# Reading a nanobody interface on an HMA domain, edit by edit

Target, an HMA domain-containing protein from Candidatus Dojkabacteria bacterium: MEKTIKVNGMHCNACVMLIRIELEENGFEKNIDSINLLEDNKGQVKVINIKDEDETKIISLINNLDNYEVI
Starting binder, a 115-residue nanobody: QVQLQESGGGLVQAGGSLRLSCAVSGITDGRYIGYWYRQAPGKQRELVAIILKDGITGYADSAKGRFTISRDNTKNTVYLQMDNLKPEDTAVYYCNARQGGQRYWGQGTQVTVSS

Structure prediction before any mutation:
């Protein structure tokens, strides 16, 4: 399963780095396709080869970081 | 055992500078990611800066252009140089190190910027 996760609060390269590191440390390194900044303090996290339970966990990991919210 | 010890906090007037240090013991090969976070009273702890094992850095918007994260692997220390300080920079500053899925926190050092 592939998924694009939209995130509020992403506006700098530290945001991308923090999210990438969090996913890698929780076993999702190979599932990260890309992490990109968008307009209006938003970003997207594209993930590949995930299951439904993995999507829920990835969203939880991002929402538990400081000042980010999955849309 | 891994331990992080922050130092260099204190009281400073707006426009001033401070250099925070984070002495890392128990990791001797420099293979860790260094972080600075801060937490002001009544607010969520927020990321300030990241430094990777290879020295690549990242900054939160609030720190960009004023703060510099660095590391000295011979002293096993991570630094945060804070310039042009503002009252809104007042917070407890925490260093954090991450290695092999483990996160290690310091106790924090208070930075107070008076107007």

Binder residues are numbered sequentially along the chain shown, not by an antibody scheme. All structures and outcomes here are computed: a structure prediction model scores each interface, and no experiment has confirmed any of it.

The binder sits on a target helix with two characters. One stretch, A14, M17, L18 and I21, is largely nonpolar. The next, E22 and E25, is acidic. In the starting model, the binder's I33 and Y35 (CDR1), L47 (framework), and I50 and L52 (CDR2) cover the nonpolar stretch. R98 (CDR3) forms a salt bridge with E22 and lies against E25, while the backbone of G101 (CDR3) hydrogen-bonds to E25. At the edge, D61 (framework) hydrogen-bonds to H11.

Each step below is compared with the parent, meaning the best design so far. Edits join the parent only when the model prefers the result; otherwise they are dropped.

## The nonpolar center and the CDR3 edge

Step 1 is I50P, in CDR2. It underperforms the parent in silico. I50 rests on the target's M17 and L18, and the model cannot place P50 with any confidence. Proline is nonpolar too, but its rigid ring is a different shape, which probably costs the snug contact isoleucine had. The parent is unchanged.

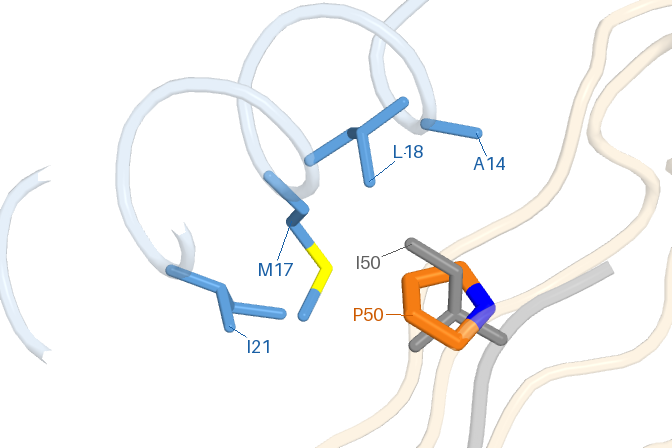
Close-up of I50P, with the old side chain in gray, the new one in orange, and the target's A14, M17, L18 and I21 in blue. These views use one predicted model apiece and draw its polar contacts as dashes; a bond that most other predictions lack is treated as absent in the text.

Step 2 combines I56D in CDR2 with G101R in CDR3. The pair is predicted to be harmless, but no gain, so it is dropped. I56 only grazes the target's M17, and G101 offers E25 a backbone hydrogen bond. Neither new side chain is positioned reliably. An arginine near acidic residues sounds attractive, but opposite charge counts for little without a settled contact.

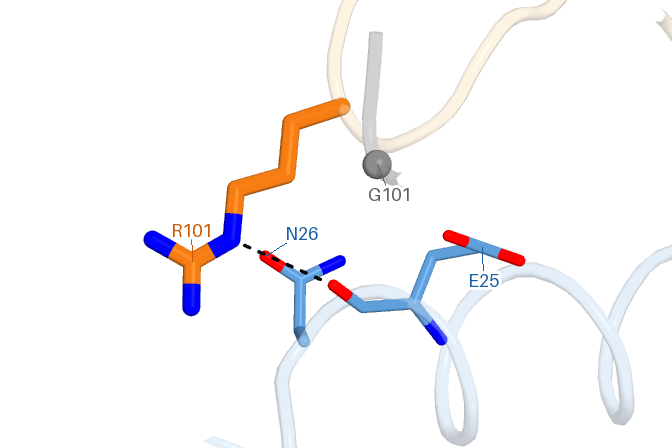
Close-up of G101R, with the target's E25 and N26.

Step 3 pairs G101K with R103H, both in CDR3. It outperforms the parent in silico, and both edits are carried forward. K101 gives up the backbone hydrogen bond to E25 and lies against the target's N26 instead. H103 touches E22 as lightly as R103 did, and the binder's L52 now also reaches I21. The new contact with N26 is a plausible reason, though the two edits are not separated.

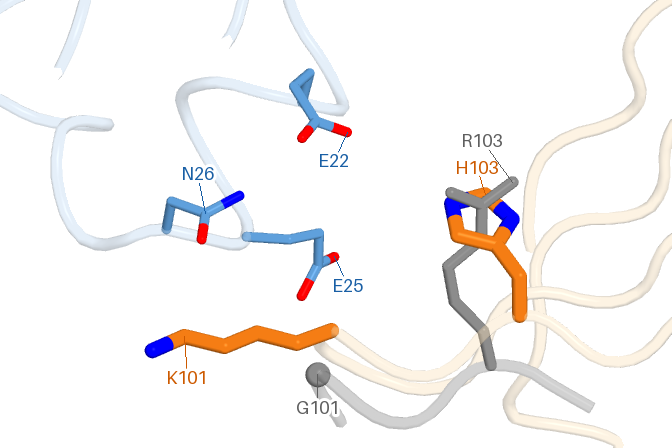
Close-up of G101K and R103H, with the target's E22, E25 and N26.

## The CDR2 rim and a neighbor in CDR3

Step 4 brings K53P and Y59L, both in CDR2. By the model, this design is about as likely to bind as the parent, which stays. That is surprising, because K53 has a salt bridge with the target's E25 and P53 has no steady contact. L59 keeps the light touch Y59 had on C12, N13 and A14. L52 also loses I21, and R98 no longer packs against E22. The contacts do not explain why these losses cost nothing.

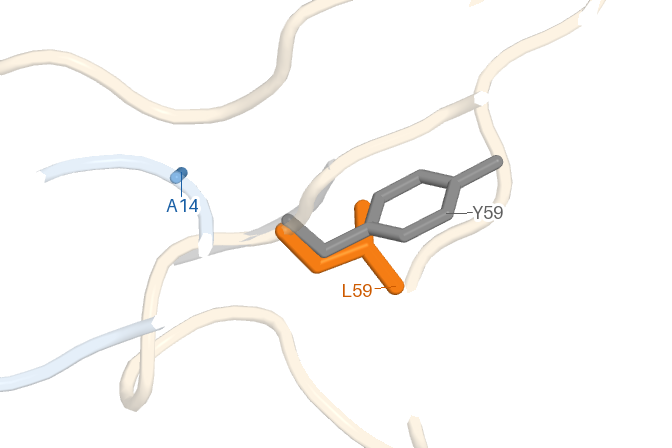
Close-up of Y59L, with the target's A14.

Step 5 is Q99R, in CDR3. It is expected to leave affinity essentially unchanged, and the parent stands. Neither Q99 nor R99 has a steady contact with the target, so the added positive charge probably has no partner close enough to matter.

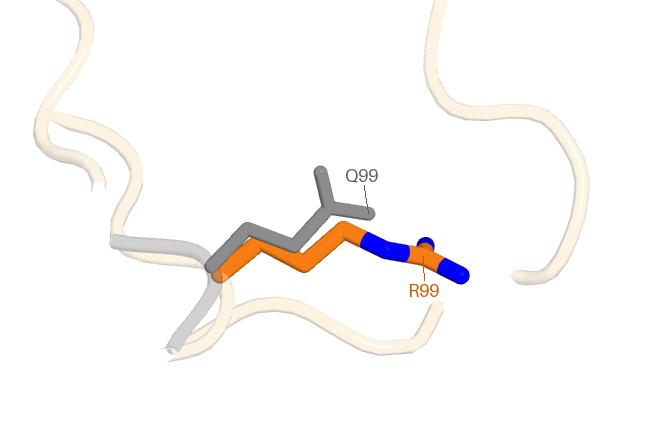
Close-up of Q99R, where no target residue is close enough to be drawn.

Step 6 joins T57Y and G58K, in CDR2. The pair is computed to be strongly unfavorable and is not kept. T57 brushes the target's N13 and M17, while G58 brushes N13, A14 and M17. Neither replacement has a dependable position. Both are much larger than what they replace, so crowding is a fair inference, but the step cannot say which edit does the harm.

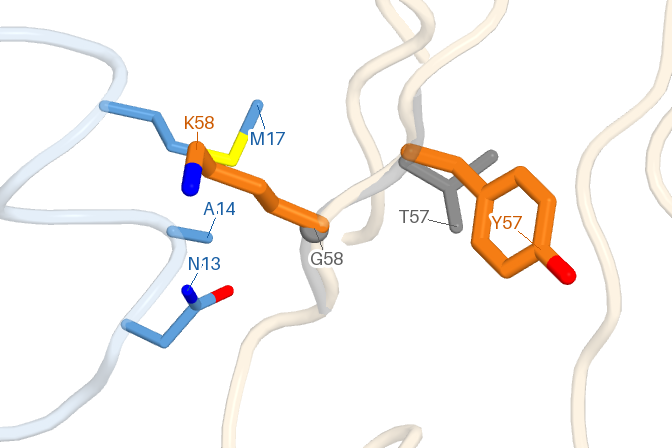
Close-up of T57Y and G58K, laid onto the earlier design's pose, with the target's N13, A14 and M17.

## Nonpolar CDR2 and the arginine beside it

Step 7 changes two CDR2 residues, I50S and L52V. It is predicted to be very harmful, and the parent remains. I50 covers A14, M17 and L18, and L52 covers M17 and I21. Both replacements lose a confident position. Serine is small and polar, a poor match for that nonpolar surface, while valine stays nonpolar but is shorter than leucine. The combined result does not divide the blame.

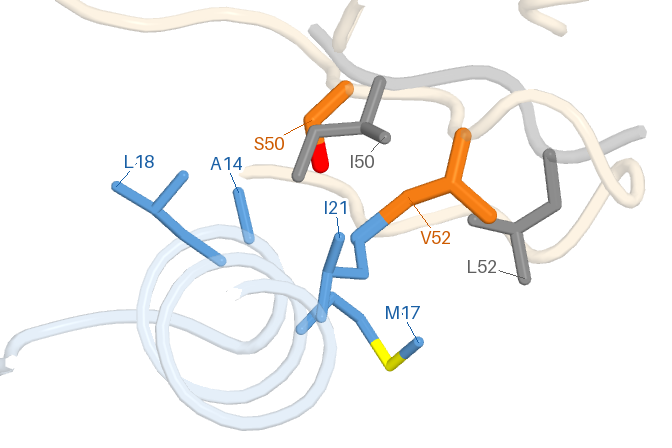
Close-up of I50S and L52V, with the target's A14, M17, L18 and I21.

Step 8 combines R98Y and G100N, in CDR3. This design is less likely to bind, by the model, and is set aside. R98 packs on I21, E22 and E25 and holds a salt bridge with E22; G100 lightly touches E25. Neither Y98 nor N100 is confidently placed. Tyrosine gives up the positive charge, and asparagine adds bulk where glycine had none, so either edit could be responsible.

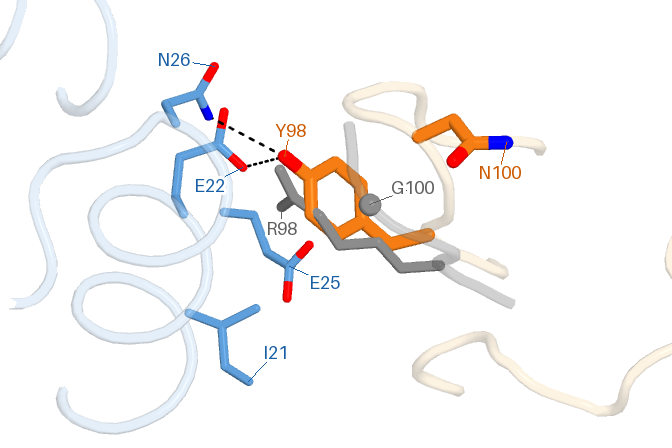
Close-up of R98Y and G100N, with the target's I21, E22, E25 and N26.

Step 9 pairs I56W in CDR2 with K101N in CDR3. The model sees no real difference, so neither edit is kept. W56 turns a graze on the target's M17 into packing. N101 hydrogen-bonds to N26, where K101 packed on it. Both polar side chains engage N26, which may be why the exchange is tolerated.

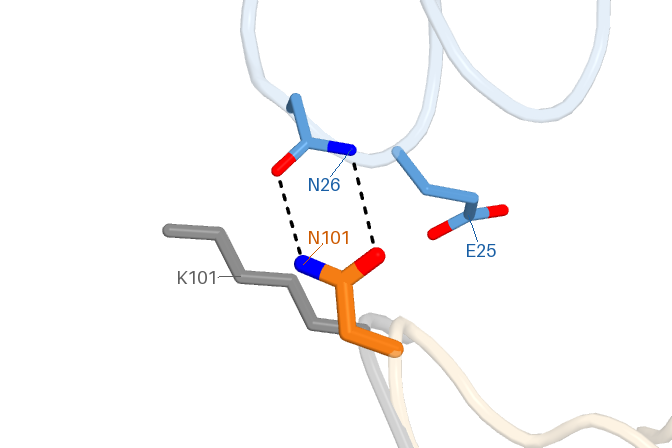
Close-up of K101N, with the target's E25 and N26.

## The CDR1 tyrosine and its surroundings

Step 10 is Y35E, in CDR1. It is expected to reduce affinity, so Y35 stays. Y35 packs on the target's L18, whereas E35 barely meets it. The backbone of Y59 gains a hydrogen bond to N13, but R98 loses its packing on I21 and E22. A negative charge facing a nonpolar leucine is a likely cause.

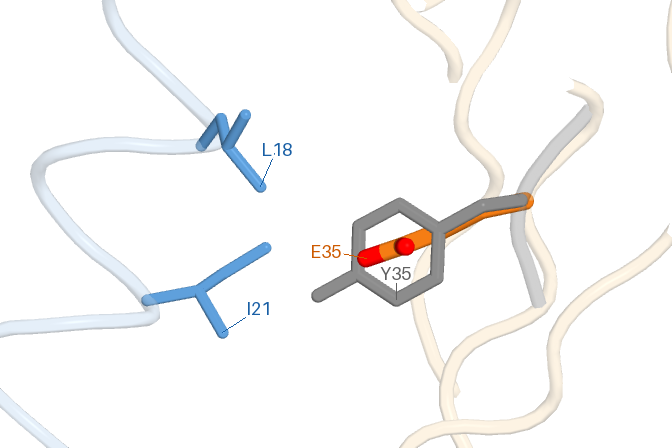
Close-up of Y35E, with the target's L18 and I21.

Step 11 is Y59W, in CDR2. It underperforms the parent in silico and goes no further. Y59 only skims C12, N13 and A14. In the edited model, the backbone of W59 hydrogen-bonds to the backbone of A14, and the binder's D61 packs on C12. Contacts are gained, yet the prediction is poorer, and nothing in them explains why.

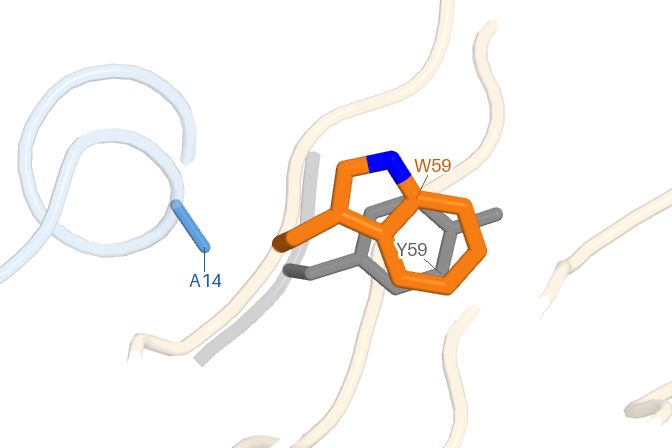
Close-up of Y59W, with the target's A14.

Step 12 combines I50L in CDR2 with G100N in CDR3. The pair is computed to be unfavorable, and the parent holds. I50 packs on A14, M17 and L18, and G100 lightly touches E25; neither L50 nor N100 settles into a confident position. Leucine is as nonpolar as isoleucine but branches differently, so shape may matter at position 50. G100N could equally be the problem.

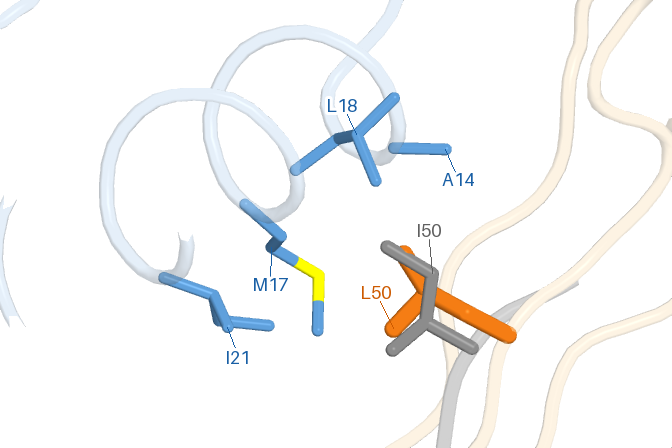
Close-up of I50L, with the target's A14, M17, L18 and I21.

Step 13 is Y35R, in CDR1. It is predicted to be very harmful and is discarded. The packing of Y35 on the target's L18 gives way to an arginine the model cannot place reliably. A positive charge has little to pair with on a nonpolar leucine, which fits the result.

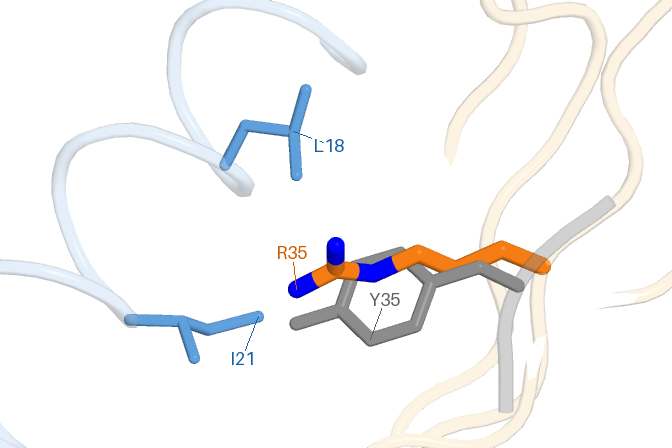
Close-up of Y35R, with the target's L18 and I21.

Step 14 brings I50F in CDR2 and K101Q in CDR3. It is far less likely to bind, by the model, so the parent carries on. I50 loses its confident contact with A14, M17 and L18, and K101 its contact with N26. Phenylalanine is nonpolar but bulkier, so poor fit is a reasonable guess, with a share possibly due to K101Q.

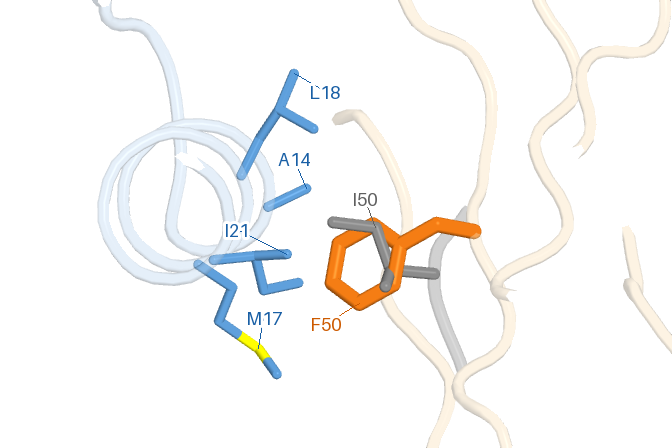
Close-up of I50F, with the target's A14, M17, L18 and I21.

## The acidic patch and the outer face of CDR2

Step 15 is R98F, in CDR3. It is expected to enhance affinity, and F98 joins the parent. The salt bridge with the target's E22 is gone, but F98 still packs on I21, E22 and E25. The binder's H103 now hydrogen-bonds to E22, and I33 reaches E25. One cost appears within the binder, where K101 and K57 bring like charges close together. The aromatic ring probably suits I21 well, while H103 keeps a polar link to E22.

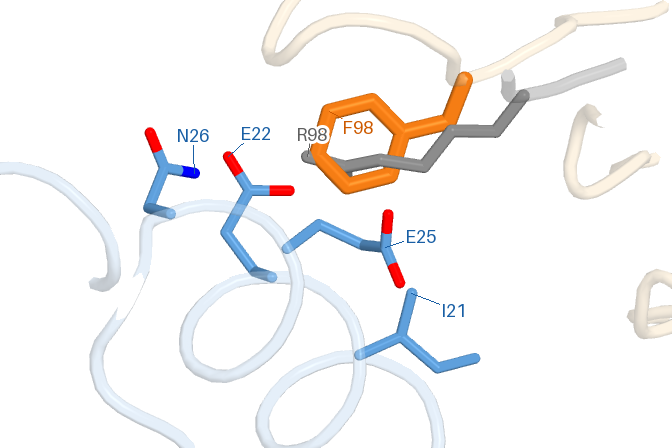
Close-up of R98F, with the target's I21, E22, E25 and N26.

Step 16 pairs K53R with I56D, in CDR2. It is predicted to be helpful, and both edits are carried forward. R53 keeps the salt bridge K53 had with the target's E25. Position 56 has no steady target contact before or after. The close approach of K101 and K57 is no longer seen, and that relief may contribute, though the pair does not show which edit matters.

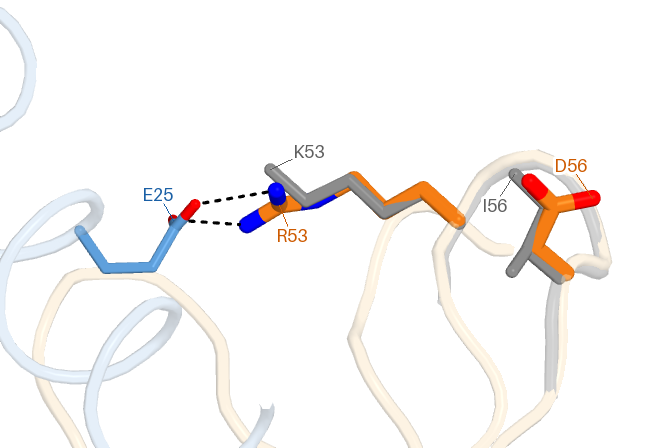
Close-up of K53R and I56D, with the target's E25.

Step 17 is L52T, in CDR2. It outperforms the parent in silico, and T52 is kept. L52 packs on the target's M17 and I21, while T52 only brushes them, and I50 loses its contact with I21. Contacts shrink while the prediction improves, so they do not account for the gain.

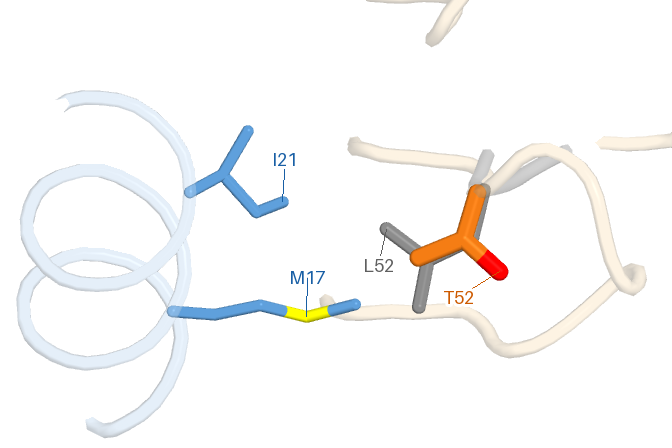
Close-up of L52T, with the target's M17 and I21.

## The finished interface

The design from step 17 is the overall best, and the model ranks it far above the start: QVQLQESGGGLVQAGGSLRLSCAVSGITDGRYIGYWYRQAPGKQRELVAIITRDGDTGYADSAKGRFTISRDNTKNTVYLQMDNLKPEDTAVYYCNAFQGKQHYWGQGTQVTVSS

It carries L52T, K53R, I56D, R98F, G101K and R103H. Its framework also meets a second target loop, where R45 forms a salt bridge with D66 and Q44 packs on N67.

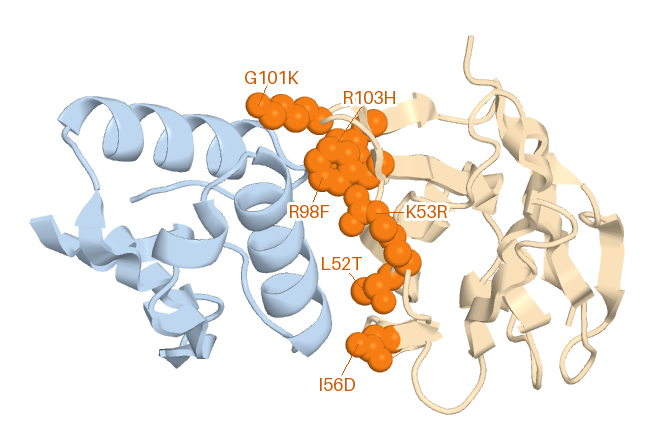
The whole final complex, with the target in pale blue, the binder in pale orange, and the side chains that differ from the start as orange spheres.

## What this target wants from a binder

The predictions favor a nonpolar center with polar and charged groups around it. Over A14, M17 and L18, keep isoleucine at position 50: proline alone is unfavorable, and serine, leucine and phenylalanine all sit in losing pairs. Keep the aromatic Y35 over L18, since both charged replacements do poorly. L47 also covers A14 and L18, but it is untested.

Beside the acidic residues, positive charge helps only where it finds a partner. R53 pairs with E25, though step 4 suggests that this bridge is not essential. Position 98 favors phenylalanine over arginine; tyrosine failed only alongside G100N, so its own effect is unknown. H103 can hydrogen-bond to E22, and a polar residue at 101 can engage N26, with lysine the version kept.

Avoid charge against L18, and be wary of bulk at 57, 58 and 100, where the evidence comes only from paired edits. Tryptophan at 59 is also unfavorable. Finally, do not judge by contact alone: L52T touches the target less and is still predicted to be better.